Scientist: The target is the fluoride-specific ion channel FluC, from an Anaerolineales bacterium.

Target sequence: MQPYLAVAAGGAIGATLRFAVAQFTLNRWGSNLPWGTLAVNLVGSLLIGLCWQLFEKWQISPNQRVFLFVGIFGGFTTFSSYALESLRLLQEGRLQIGLIYMVGSNLGGLTAVFLGYLIGRLLAR

Starting minibinder: SEHRKAQIRMLREQKLAFQIEKALYETALRVLQRELRDDIAAGASEEEIQITRDDIAVAQGLIEIHKIAIALTQKVIDQLQ

Colleague: The structures and the effects of each substitution are computed predictions, not measurements.

Scientist: Binder Leu80, in helix 2, grazes the target's Arg94 and Ile97. What does Leu80Ala do?

Colleague: Predicted binding is about the same. Alanine keeps no steady contact, suggesting that leucine adds little here. The starting design remains the incumbent.

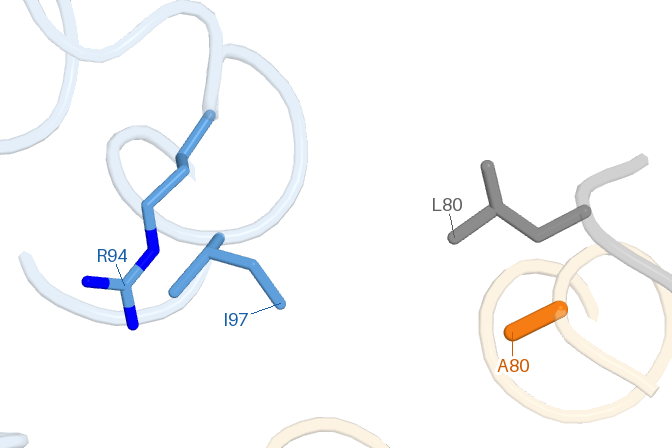
Leu80Ala near target Arg94 and Ile97, with the old side chain gray, the new one orange and target residues blue. These views use one predicted model apiece and draw its polar contacts as dashes; only those that persist from model to model count as bonds in the text.

Scientist: Its neighbor Gln79 brushes target Gln96. What about Gln79Asn?

Colleague: No real change is predicted. The shorter amide still brushes Gln96, and the incumbent stays.

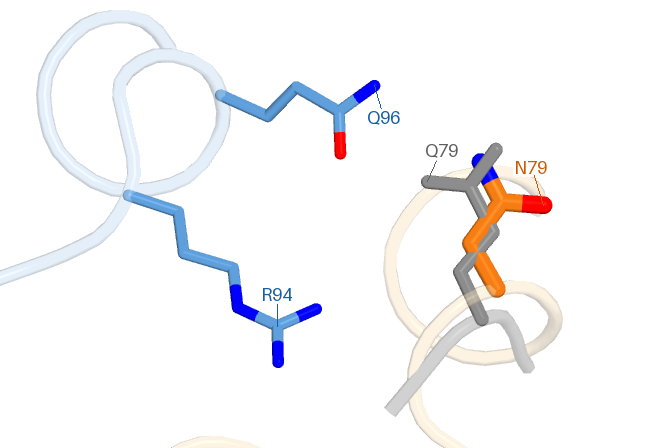
Gln79Asn with target Arg94 and Gln96.

Scientist: Also in helix 2, Leu72 lightly touches target Ile100. And Leu72Thr?

Colleague: Predicted binding holds level. Threonine has no stable target contact, and binder Phe18 loses target Val103, apparently at little cost. It isn't kept.

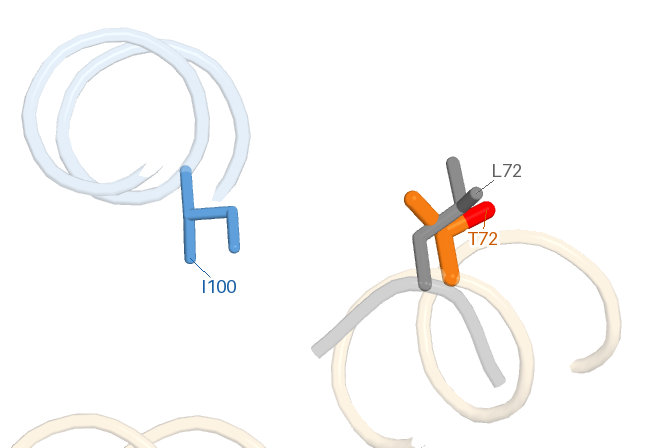
Leu72Thr beside target Ile100.

Scientist: Phe18, in helix 1, lies against the target's Val103, Gly104 and Leu107. How does Phe18Trp fare?

Colleague: It is predicted to impair binding severely and is dropped. The mutant has no reliable placement on the target. Glycine's missing side chain may leave a hollow that fits a phenyl ring better than the larger indole.

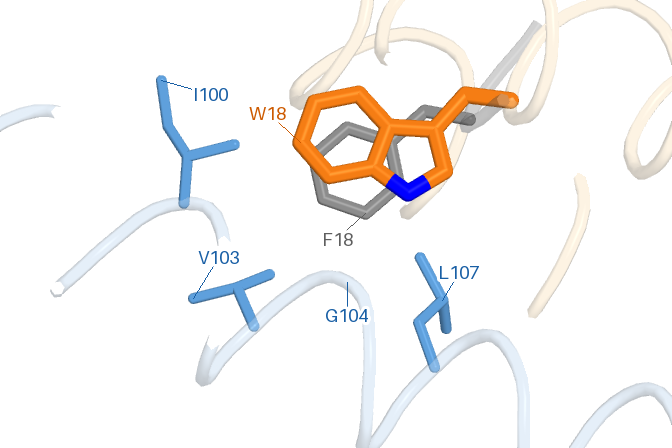
Phe18Trp with target Ile100, Val103, Gly104 and Leu107.

Scientist: Binder Tyr25, in helix 1, rests against target Thr111 and Phe114 and hydrogen-bonds to Thr111, including its backbone. What happens with Tyr25Trp?

Colleague: Predicted binding hardly moves, so the incumbent stands. Tryptophan touches both residues and still hydrogen-bonds to Thr111, though not to its backbone, while binder Leu32 and Asp55 gain contact with Phe114. Either aromatic seems to fit.

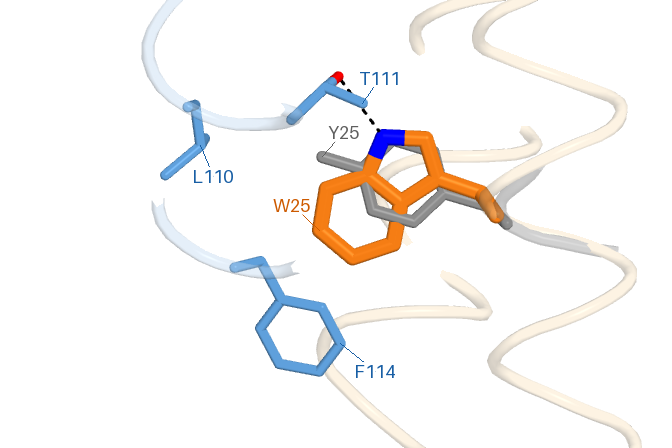
Tyr25Trp with target Leu110, Thr111 and Phe114.

Scientist: Thr52, in helix 2, hydrogen-bonds to target Arg121. What of Thr52Asp?

Colleague: It is neutral in the predictions and isn't kept. Aspartate forms a salt bridge with Arg121, but binder Glu35 and Asp55 already pair with that arginine, so more negative charge may add little.

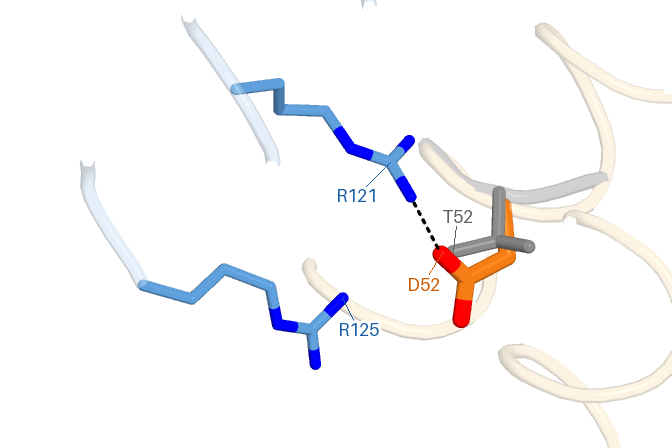
Thr52Asp with target Arg121 and Arg125.

Scientist: Leu32, in helix 1, just reaches the target's Leu118 and Arg121. And Leu32Glu?

Colleague: That is predicted to impair binding drastically and is discarded. No dependable arrangement of the complex emerges. Such light contacts don't explain the loss, but a charge may be costly beside Leu118, or leucine may support the binder's own fold.

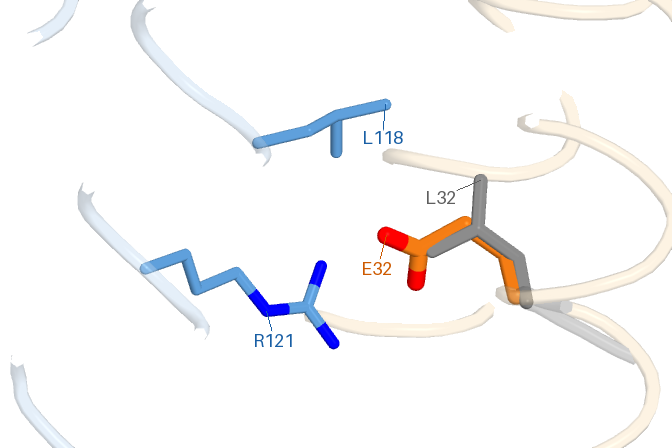
Leu32Glu, laid onto the earlier design's pose, with target Leu118 and Arg121.

Scientist: Back to binder Gln79 and its glancing contact with target Gln96. What does Gln79Trp do?

Colleague: The prediction is that it impairs binding, so glutamine stays. Tryptophan also only skims Gln96, leaving the cause unclear. Since asparagine is tolerated, this edge may prefer a modest polar side chain to a bulky ring.

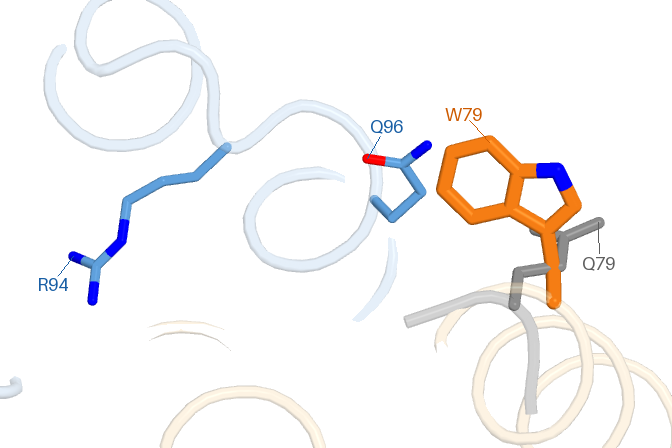
Gln79Trp with target Arg94 and Gln96.

Scientist: What about Phe18Gln, replacing the ring against target Val103, Gly104 and Leu107?

Colleague: It is predicted to impair binding greatly and is rejected. The binder's position becomes uncertain. A flexible polar amide probably covers this nonpolar patch poorly, so together with tryptophan it suggests that both shape and hydrophobicity matter.

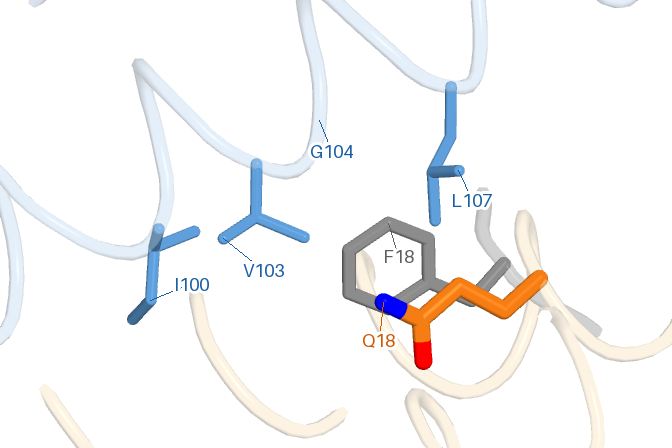
Phe18Gln with target Ile100, Val103, Gly104 and Leu107.

Scientist: Glu35, in helix 1, forms salt bridges with target Arg121 and Arg125 and lies against the latter. How about Glu35Leu?

Colleague: This is predicted to improve binding, and the mutant becomes the incumbent. Leucine gives up the salt bridges and only grazes target Arg121 and Leu122, while binder Ile51 now settles against Arg121. Removing an acid from a crowded cluster may help, as may placing a nonpolar group beside the arginine's hydrocarbon stem.

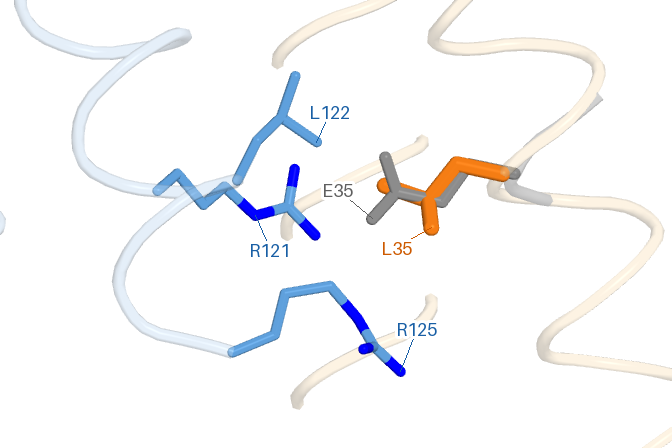
Glu35Leu with target Arg121, Leu122 and Arg125.

Scientist: In this incumbent, Phe18 contacts target Gly104 and Leu107. What does Phe18Trp do here?

Colleague: It is predicted to impair binding, less severely than before, and phenylalanine stays. Tryptophan touches target Ile100, Val103 and Gly104 but leaves Leu107. Binder Leu24 gains target Leu115, while binder Gln7 loses target Ile97. The larger ring may shift how the helix sits.

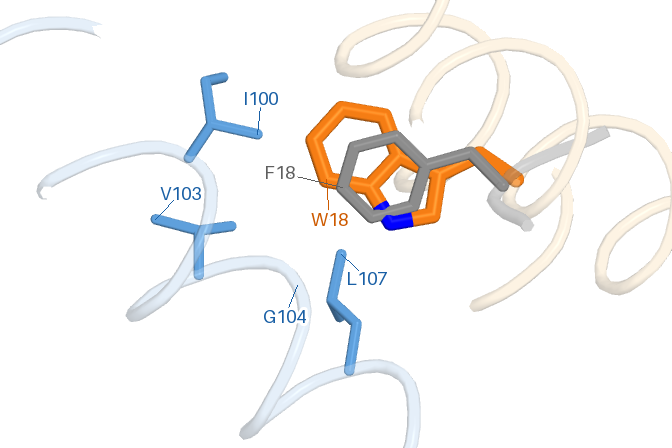
Phe18Trp with target Ile100, Val103, Gly104 and Leu107.

Scientist: Glu21, in helix 1, sits against target Thr111. And Glu21Leu?

Colleague: Expect it to impair binding sharply, so it is dropped. Leucine still meets Thr111, and binder Met10 gains target Ile97, so the contacts don't account for the result. Swapping an acid for leucine is evidently no general recipe.

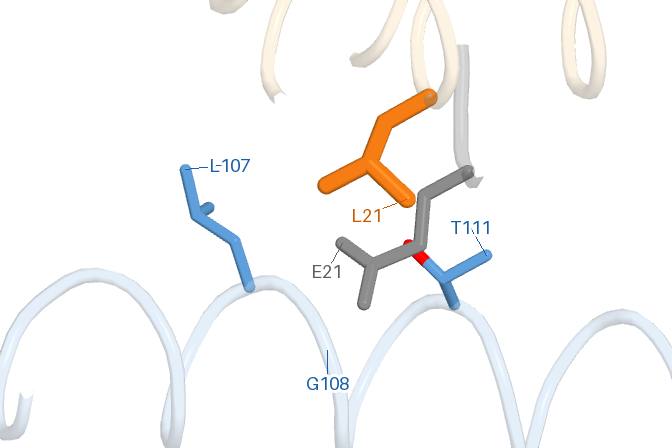
Glu21Leu with target Leu107, Gly108 and Thr111.

Scientist: Leu62, in helix 2, leans on target Leu110. What follows from Leu62Gln?

Colleague: Predicted binding is essentially unchanged, as is the incumbent. Glutamine loses Leu110 and just brushes target Leu107. Binder Leu24 and Asp55 pick up target Leu115 and Phe114 respectively, perhaps compensating.

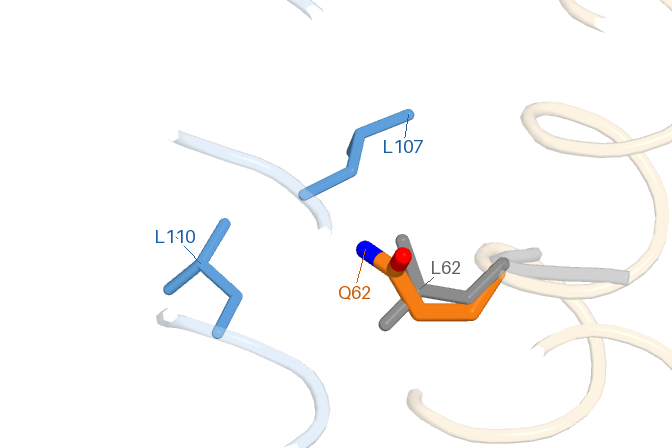
Leu62Gln with target Leu107 and Leu110.

Scientist: And Leu62Phe, at that same contact with Leu110?

Colleague: It makes no clear difference to predicted binding, so leucine stays. The ring reaches both Leu107 and Leu110. With polar and aromatic replacements scarcely mattering, this position looks permissive.

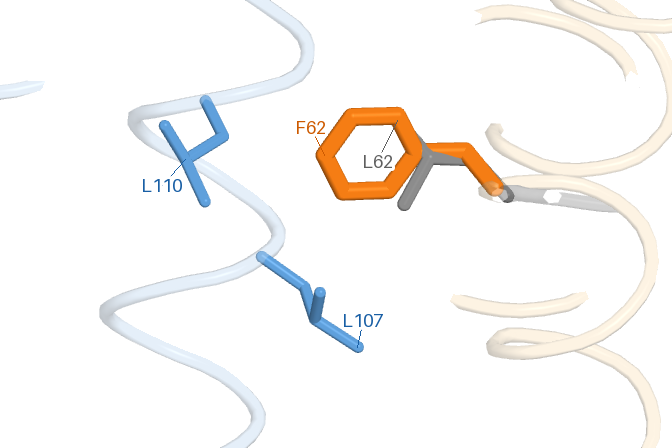
Leu62Phe with target Leu107 and Leu110.

Scientist: The incumbent's Glu48, in helix 2, has a salt bridge to target Arg121. What about Glu48Asn?

Colleague: The prediction is flat, and the substitution isn't kept. Asparagine only skims Arg121, and binder Met10 gains target Ile97. The bridge seems dispensable, perhaps because the arginine has other partners.

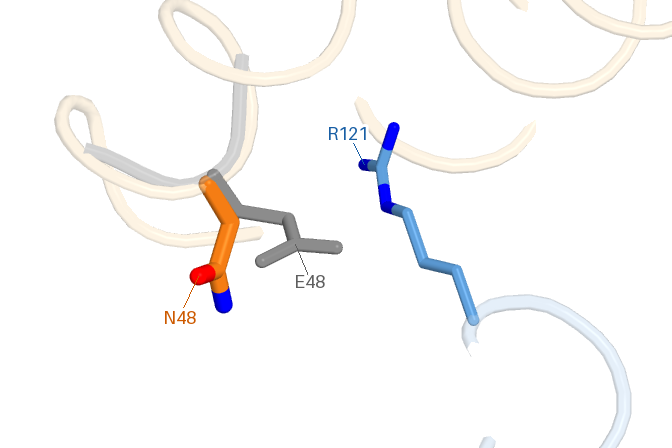
Glu48Asn beside target Arg121.

Scientist: Binder Tyr25 still hydrogen-bonds to target Thr111 and rests against it and Phe114. What does Tyr25Leu do?

Colleague: It is predicted to improve binding and gives a new incumbent. Leucine keeps both packing contacts without the hydrogen bonds. Binder Met10, Leu24 and Asp55 gain target Leu89, Leu115 and Phe114 respectively. Since tryptophan makes little difference, a smaller nonpolar side chain may let the helices seat more snugly than either aromatic does.

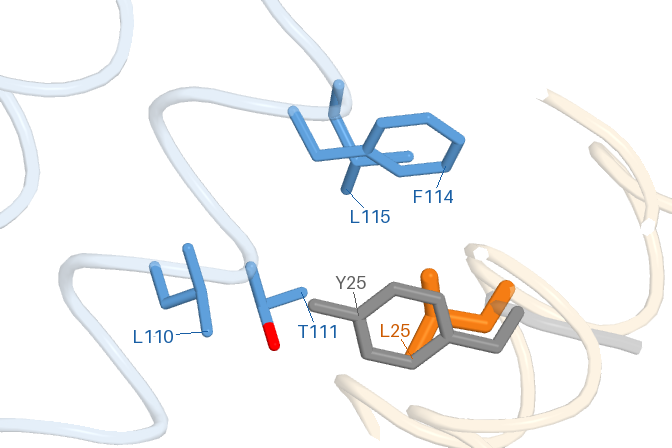
Tyr25Leu with target Leu110, Thr111, Phe114 and Leu115.

Scientist: Which design is best overall?

Colleague: That incumbent, carrying Glu35Leu and Tyr25Leu. It is predicted to bind far better than the start, with a confidently modelled interface.

Final sequence: SEHRKAQIRMLREQKLAFQIEKALLETALRVLQRLLRDDIAAGASEEEIQITRDDIAVAQGLIEIHKIAIALTQKVIDQLQ

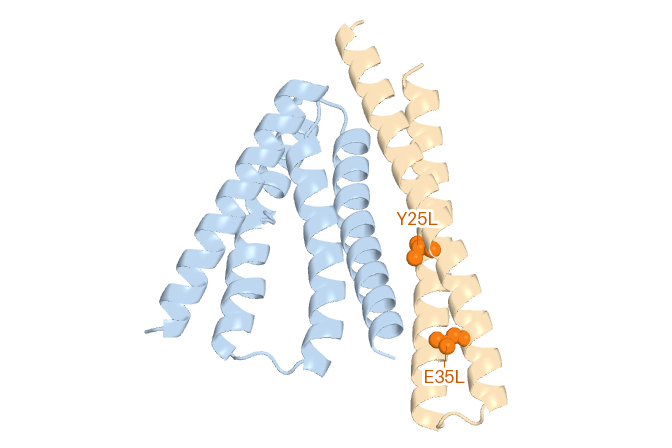
The final complex, with the target pale blue, the binder pale orange and side chains that differ from the start as orange spheres.

Scientist: So what does this target want from a binder?

Colleague: The predictions favor nonpolar coverage of the target helix running from Ile97 to Leu122, chiefly through binder helix 1. They favor phenylalanine at binder position 18, over target Gly104 and Leu107, and leucine at 25, against Thr111 and Phe114. Leucine also suits 32, beside Leu118, and 35, near the arginines. Glutamate is preferred at 21, for reasons that remain unclear.

At the charged end, binder Asp55 and Asp39 pair with target Arg121 and Arg125 in the model, though neither is tested by substitution. Salt bridges from positions 48 and 52 bring no evident predicted gain. Binder positions 62, 72 and 80 tolerate the changes tried. The predictions argue against tryptophan or glutamine at 18, leucine at 21, glutamate at 32 and tryptophan at 79.